Target: minor tail protein

Target sequence: MQRIDNVDELNTLPQFSVVQFRGLELGESRRLVWQLDGAWFAPGSDDFMYGYQFPQEAYPARVLWRPDQEA

Starting nanobody (both chains are numbered sequentially): QVQLQESGGGLVQAGGSLRLSCAASGSISSNNIMGWYRQAPGKEREFVATILSAERTLYADSVKGRFTISRDNAKNTVYLQMNSLKPEDTAVYYCAVFVEEDSDYNDVTVYWGQGTQVTVSS

Computed backbone of the complex, before any changes:
């Protein structure tokens, strides 16, 4: 499972990748799982994030799924 | 632990429609991402659609306008309505759910169904 340590690595992920960040407190609940579709979207919230907007404490992230399977 | 059961696959002629269902057993919430992926012979598994909420759905470019994902939270069931089917849509379709497993927020498990075959003939 691929580890993402910073925004430069995050920006290499292809469209529709799904990642787990360390929890972000957005409103009353944490948002762990995000999916990329132009921006990052989390369930149960209207919030979206561009990659540069994730704070340093959200890393490391883990890739839960991605379309590209090359080594 | 979560188990997923897909149904609704089959053989259909190009231009036809199918509706897939995926029922989840176990505790999941409306805040867990559920979705559909597919794998054709000799190819990697590819993203088809996910539903993040009633108002937020994501689709692969190749299926936009033809496929619709929906979810019945009371039944823990996700659906994929597939219209205007093409031979290129032939694949095993897998249901998935992303489930948070512990309170430290660093452990998410992806659960997969066994898959249902969709075959679109020309």
């Amino acid at each position: 499972m691929q580890r993402i340590d910073n925004v430069d690595e995050l920006n290499t992920l292809p469209q529709f990748s799904v990642v787990q960040f360390r929890g972000l407190e957005l409103g009353e609940s944490r948002r762990l799982v995000w999916q990329l579709d132009g921006a990052w979207f989390a369930p149960g919230s209207d919030d979206f994030m561009y990659g540069y907007q994730f704070p340093q404490e959200a890393y490391p992230a883990r890739v839960l799924w991605r379309p590209d399977q090359e080594a | 632990q979560v188990q997923l059961q897909e149904s609704g696959g089959g053989l259909v002629q190009a231009g036809g429609s199918l509706r897939l269902s995926c029922a989840a057993s176990g505790s999941i919430s409306s805040n867990n991402i559920m979705g559909w992926y597919r794998q054709a012979p000799g190819k990697e598994r590819e993203f088809v659609a996910t539903i993040l909420s009633a108002e937020r759905t994501l689709y692969a470019d190749s299926v936009k306008g033809r496929f619709t994902i929906s979810r019945d939270n009371a039944k823990n069931t996700v659906y994929l309505q597939m219209n205007s089917l093409k031979p290129e849509d032939t694949a095993v379709y897998y249901c998935a759910v992303f489930v948070e497993e512990d309170s430290d927020y660093n452990d998410v498990t992806v659960y997969w169904g066994q898959g249902t075959q969709v075959t679109v003939s020309s």

All structures and outcomes here come from computed predictions, not from measurements of binding.

## Design 1

Problem: True or false: compared with the starting nanobody, N31D/E100Q/E101P changes predicted binding very little.

Solution: False; predicted binding improves, and this becomes the current lead. In CDR3, E100 only rests against target L32, whereas Q100 hydrogen-bonds to its backbone and meets target V33. P101 gains contact with target L32, and binder D104 now bonds to the backbone of target G23. D31 in CDR1 stays peripheral. The replacements share the credit.

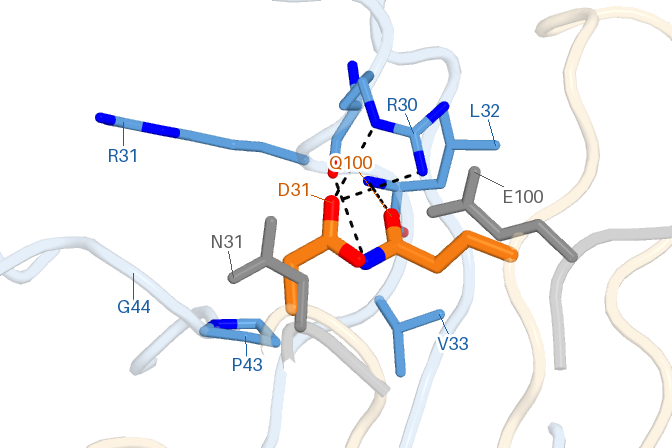
E100Q and N31D near target L32, V33 and P43, with old side chains gray, new ones orange and target residues blue. Each close-up shows one of several predicted models, with close polar atoms joined by dashes; the text goes by what most predictions agree on, which may be fewer bonds.

## Design 2

Problem: Would D104T be expected to hurt the binder's grip on the target?

Solution: Yes, it is predicted to weaken binding. In CDR3, T104 touches target G23 and R30 but loses the aspartate's L32 contact and hydrogen bond to the G23 backbone. Threonine may be a poorer acceptor here. The lead stays.

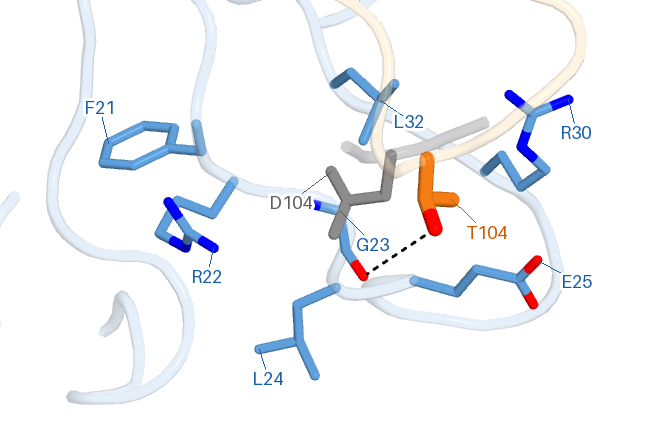
D104T beside target G23, R30 and L32.

## Design 3

Problem: Does V108L reduce the binder's predicted affinity?

Solution: No, modelled affinity increases, making this the current lead. V108 in CDR3 touches target Q20, V33 and L64, yet L108 keeps no consistent contact. Binder Q100 adds a bond to the target's V33 backbone and binder L58 reaches target F16, while binder D104 loses its G23 bond. The benefit may come indirectly, from the loop resettling.

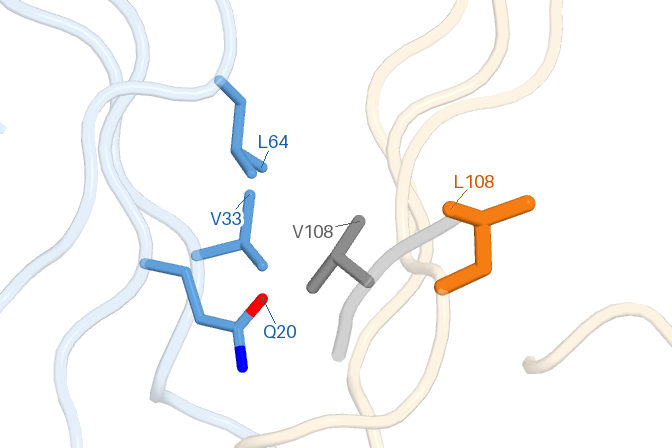
V108L with target Q20, V33 and L64.

## Design 4

Problem: Would L52T be a predicted gain or loss for binding?

Solution: Neither one. This CDR2 position trades contact with target F41 for P43, and binder S53 gains a bond to the backbone of target G44. Binder Y105 loses a bond to the target's R62 backbone, so the changes may cancel. The lead stays.

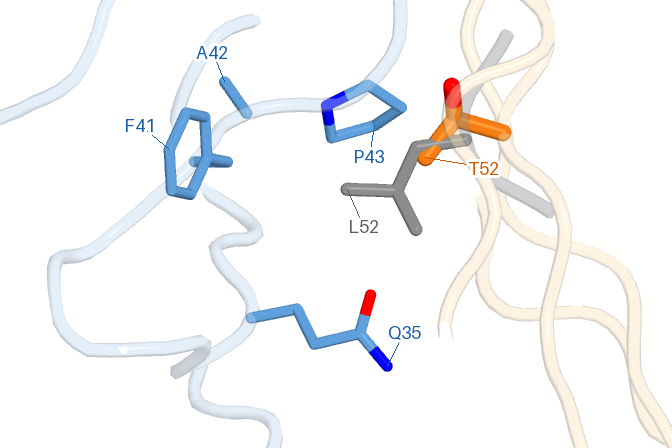
L52T near target F41 and P43.

## Design 5

Problem: Is T50A/L58V/D102E predicted to weaken or strengthen the association?

Solution: It greatly weakens the predicted association, and no reliable complex emerges. In the lead's CDR2, T50 hydrogen-bonds to target Q35, and L58 lies against target F16, Q35 and D37. Alanine lacks the hydroxyl and valine is shorter, so either could matter. D102 in CDR3 has no regular contact to lose. The lead stays.

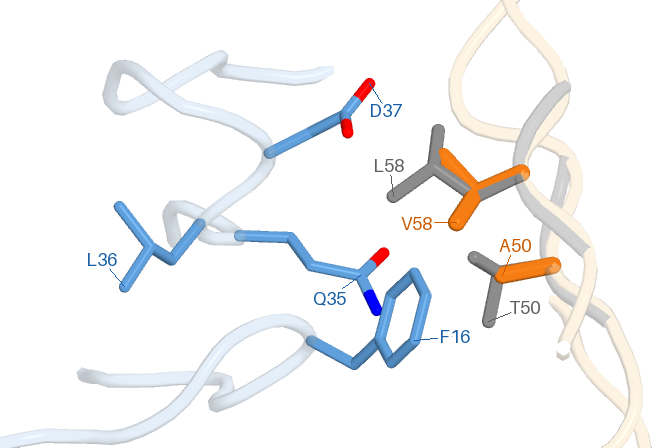
L58V and T50A laid onto the lead's pose, near target F16, Q35 and D37.

## Design 6

Problem: True or false: T50I/P101S is predicted to bind less tightly than the current lead.

Solution: True, by a wide margin, and its placement is uncertain. Isoleucine, like alanine, cannot form binder T50's side-chain bond to target Q35. Serine also removes the rigid proline resting on target L32, so the cause is not isolated. The lead stays.

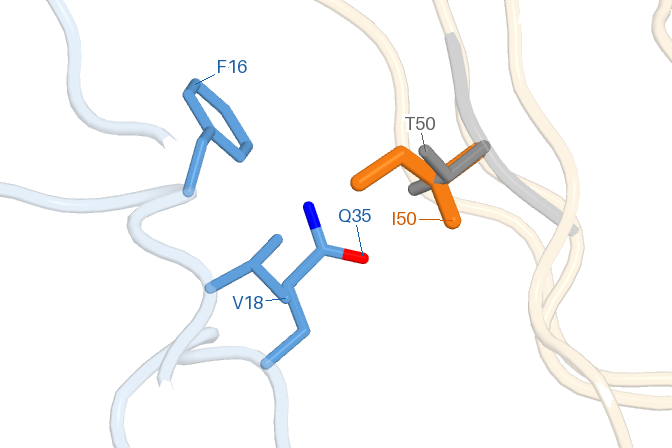
T50I laid onto the lead's pose, near target F16, V18 and Q35.

## Design 7

Problem: True or false: compared with the current lead, I33T/R56T/Y105E changes predicted binding very little.

Solution: False; predicted binding deteriorates sharply, with no dependable docking. In the lead, I33 (CDR1) meets target P43 and R56 (CDR2) meets target F41. Y105 (CDR3) lies against target F21, R22 and R62 and bonds to the P60 and R62 backbone. Losing that ring is plausibly costly, though every replacement here is smaller. The lead stays.

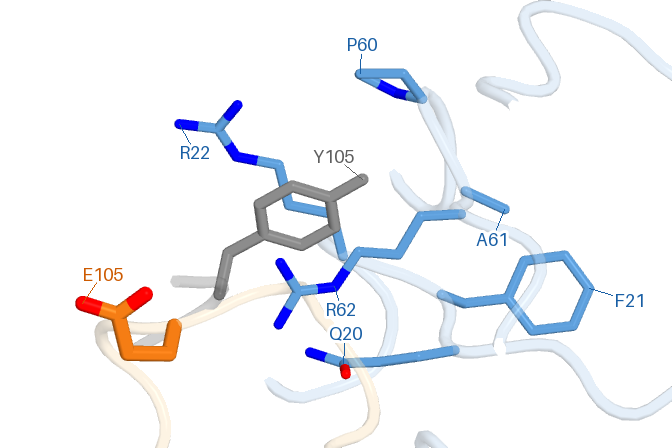
Y105E laid onto the lead's pose, among target F21, R22, P60 and R62.

## Design 8

Problem: Would D31L/N32I/F98K be expected to hurt the binder's grip?

Solution: Yes, predicted binding is much weaker, and the binder cannot be placed reliably. D31 and N32 in CDR1 only graze the target around P43, while F98 in CDR3 covers target V18, L64 and W65. A charged lysine on that hydrophobic patch is the likeliest cause, though it is not tested alone. The lead stays.

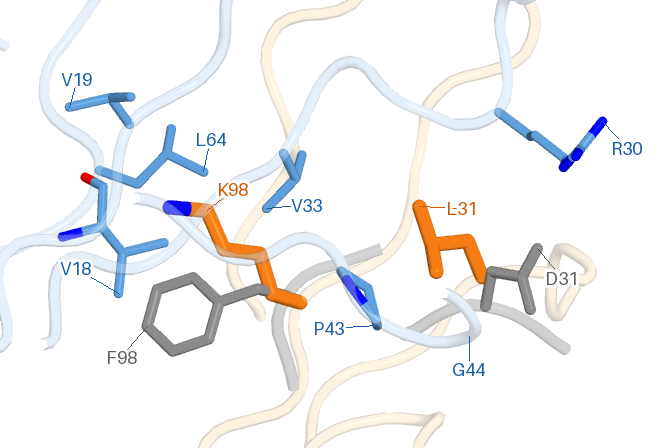
F98K and D31L laid onto the lead's pose, near target V18, L64 and P43.

## Design 9

Problem: Does N106T reduce the binder's predicted affinity?

Solution: No, computed affinity holds steady. Either small polar residue at this CDR3 position only brushes target R62, and binder Y105 loses its backbone bond to target Q20 without evident cost. The lead stays.

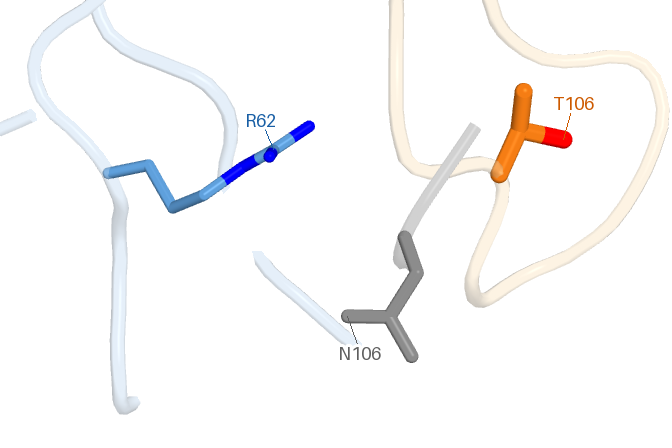
N106T beside target R62.

## Design 10

Problem: Would R56Y/N106L be a predicted gain or loss?

Solution: A large predicted loss, leaving no trustworthy complex. Tyrosine replaces the flexible, positive binder side chain lying against target F41, and leucine puts a nonpolar group near target R62. Position 106 tolerates threonine, which casts suspicion on R56Y without clearing leucine. The lead stays.

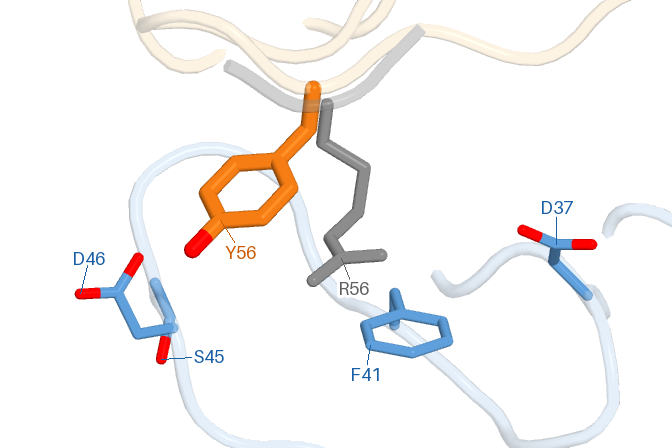
R56Y laid onto the lead's pose, near target D37, F41 and D46.

## Design 11

Problem: Is L52T/S103G predicted to weaken or strengthen the association?

Solution: It does neither in the model. Binder T52 again swaps target F41 for P43, while CDR3 position 103 stays clear of the target as serine or glycine, which probably explains its tolerance. The lead stays.

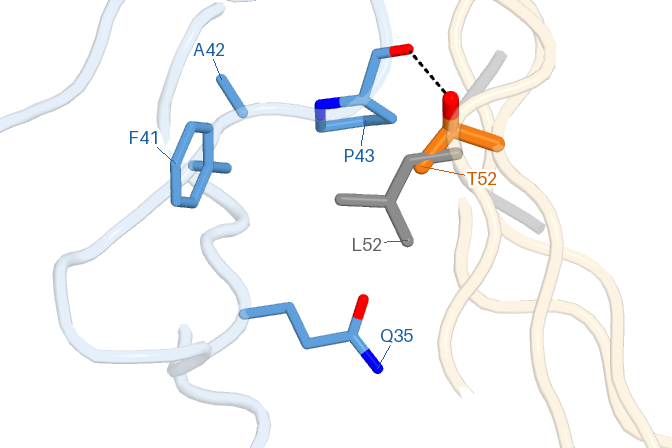
L52T with target F41, A42 and P43.

## Design 12

Problem: True or false: L52T/A54E is predicted to bind less tightly than the current lead.

Solution: False; it is predicted to bind more tightly and becomes the current lead. In CDR2, T52 gives up contact with target F41, but E54 reaches where alanine does not, touching target P43 and bonding to the G44 backbone. Binder R56 gains contact with target D37, and binder Q100 bonds to the target's P43 backbone. Since L52T alone is neutral, A54E probably supplies the gain, at least alongside T52.

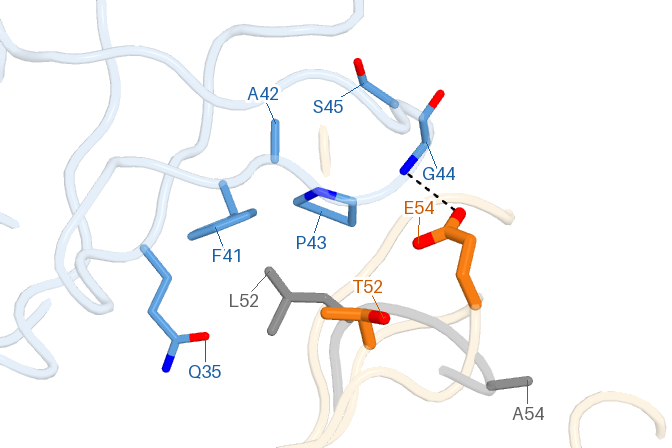
L52T and A54E near target F41, P43 and G44.

## Design 13

Problem: True or false: compared with the current lead, E54R/R56G/L58R changes predicted binding very little.

Solution: False; predicted binding deteriorates greatly. In CDR2, R54 keeps the bond to target G44 but loses P43. G56 abandons target F41 and the salt bridge with D37. R58 takes over both but loses target Q35, and binder Q100 loses its P43 bond. Relocating the salt bridge is apparently not enough. The lead stays.

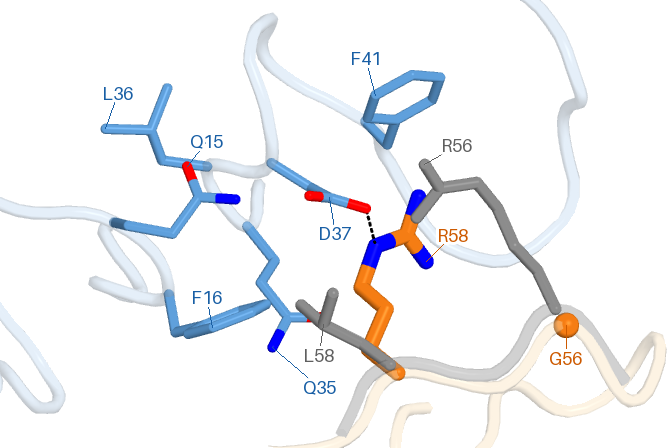
L58R and R56G near target F16, Q35, D37 and F41.

## Design 14

Problem: Would R56P/L58T be expected to hurt the binder's grip?

Solution: Yes, predicted binding falls steeply, with no credible arrangement of the complex. Proline cannot form binder R56's salt bridge with target D37 and may distort CDR2. Threonine offers less nonpolar surface than binder L58 to target F16. Either could be responsible. The lead stays.

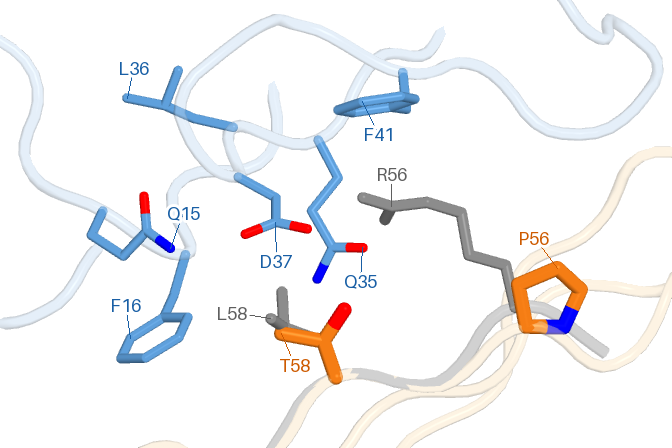
L58T and R56P laid onto the lead's pose, near target F16, D37 and F41.

## Design 15

Problem: Does Q100E reduce the binder's predicted affinity?

Solution: Yes, modelled affinity drops sharply, and the binder shifts. Q100 in CDR3 hydrogen-bonds to the backbone of target R30, L32, V33 and P43, whereas E100 only skims target Q20, R31 and L32. Glutamine's amide can donate to backbone carbonyls and charged glutamate cannot, which likely explains this loss and part of design 1's gain. The lead stays.

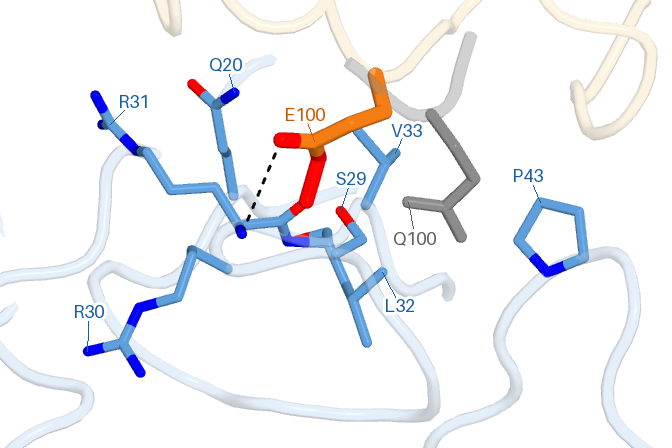
Q100E among target R30, L32, V33 and P43.

## Design 16

Problem: Would I33M/E54Y be a predicted gain or loss?

Solution: A predicted loss. M33 in CDR1 adds target V18 and Q35 to its P43 contact. Y54 in CDR2 touches target G44 and S45 but loses glutamate's P43 contact and G44 bond, and binder Q100 loses its P43 bond. The new packing may not repay the lost hydrogen bonds. The lead stays.

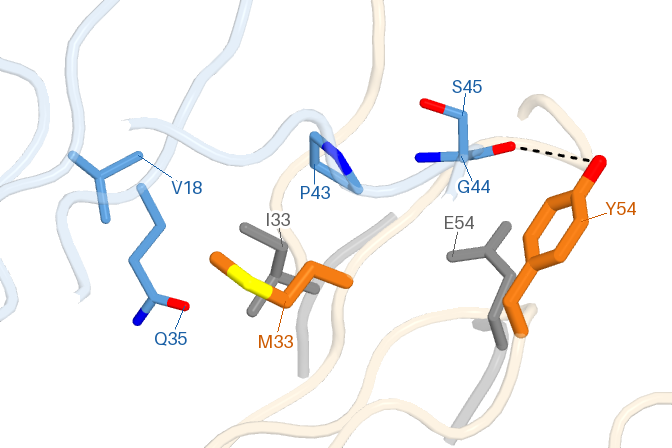
I33M and E54Y near target V18, Q35, P43 and G44.

## What the predictions favor

The best overall is design 12, carrying N31D/L52T/A54E/E100Q/E101P/V108L, with a confidently modelled interface and far better predicted binding than the start.

Final sequence: QVQLQESGGGLVQAGGSLRLSCAASGSISSDNIMGWYRQAPGKEREFVATITSEERTLYADSVKGRFTISRDNAKNTVYLQMNSLKPEDTAVYYCAVFVQPDSDYNDLTVYWGQGTQVTVSS

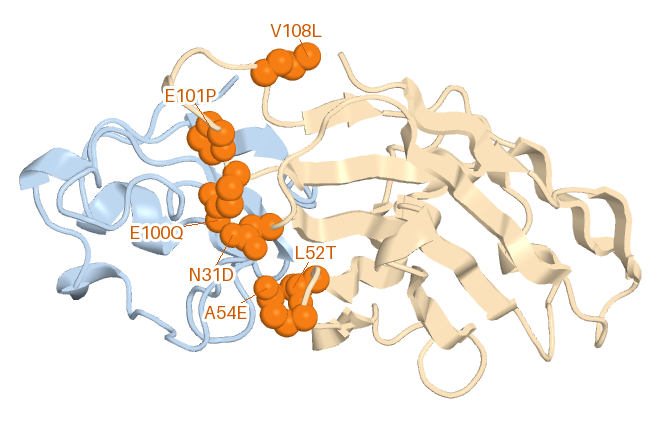
The whole final complex, with the target pale blue, the binder pale orange and side chains that differ from the start as orange spheres.

The predictions favor hydrogen bonds to the target's exposed backbone, most clearly from a neutral glutamine at binder position 100, and probably from glutamate at 54. Aspartate beats threonine at 104, and leucine beats valine at 108 despite making no lasting contact.

They also favor keeping the binder's aromatic cover: F98 on target V18, L64 and W65, Y105 by target F21, R22 and R62, and the untested framework residues Y37, F47 and W112 around target W65. In CDR2, the preferred set is T50's hydroxyl for target Q35, R56's positive charge for target D37 and L58's nonpolar surface for target F16. Binder positions 50, 56, 58, 98 and 105 change only in combinations, so their individual roles are inferred.

Binder positions 52, 103 and 106 tolerate the small residues tried. The predictions argue against glutamate at 100 and, less directly, against charge at 98 or 105 and stripping CDR2 of its contacts with target Q35 and D37.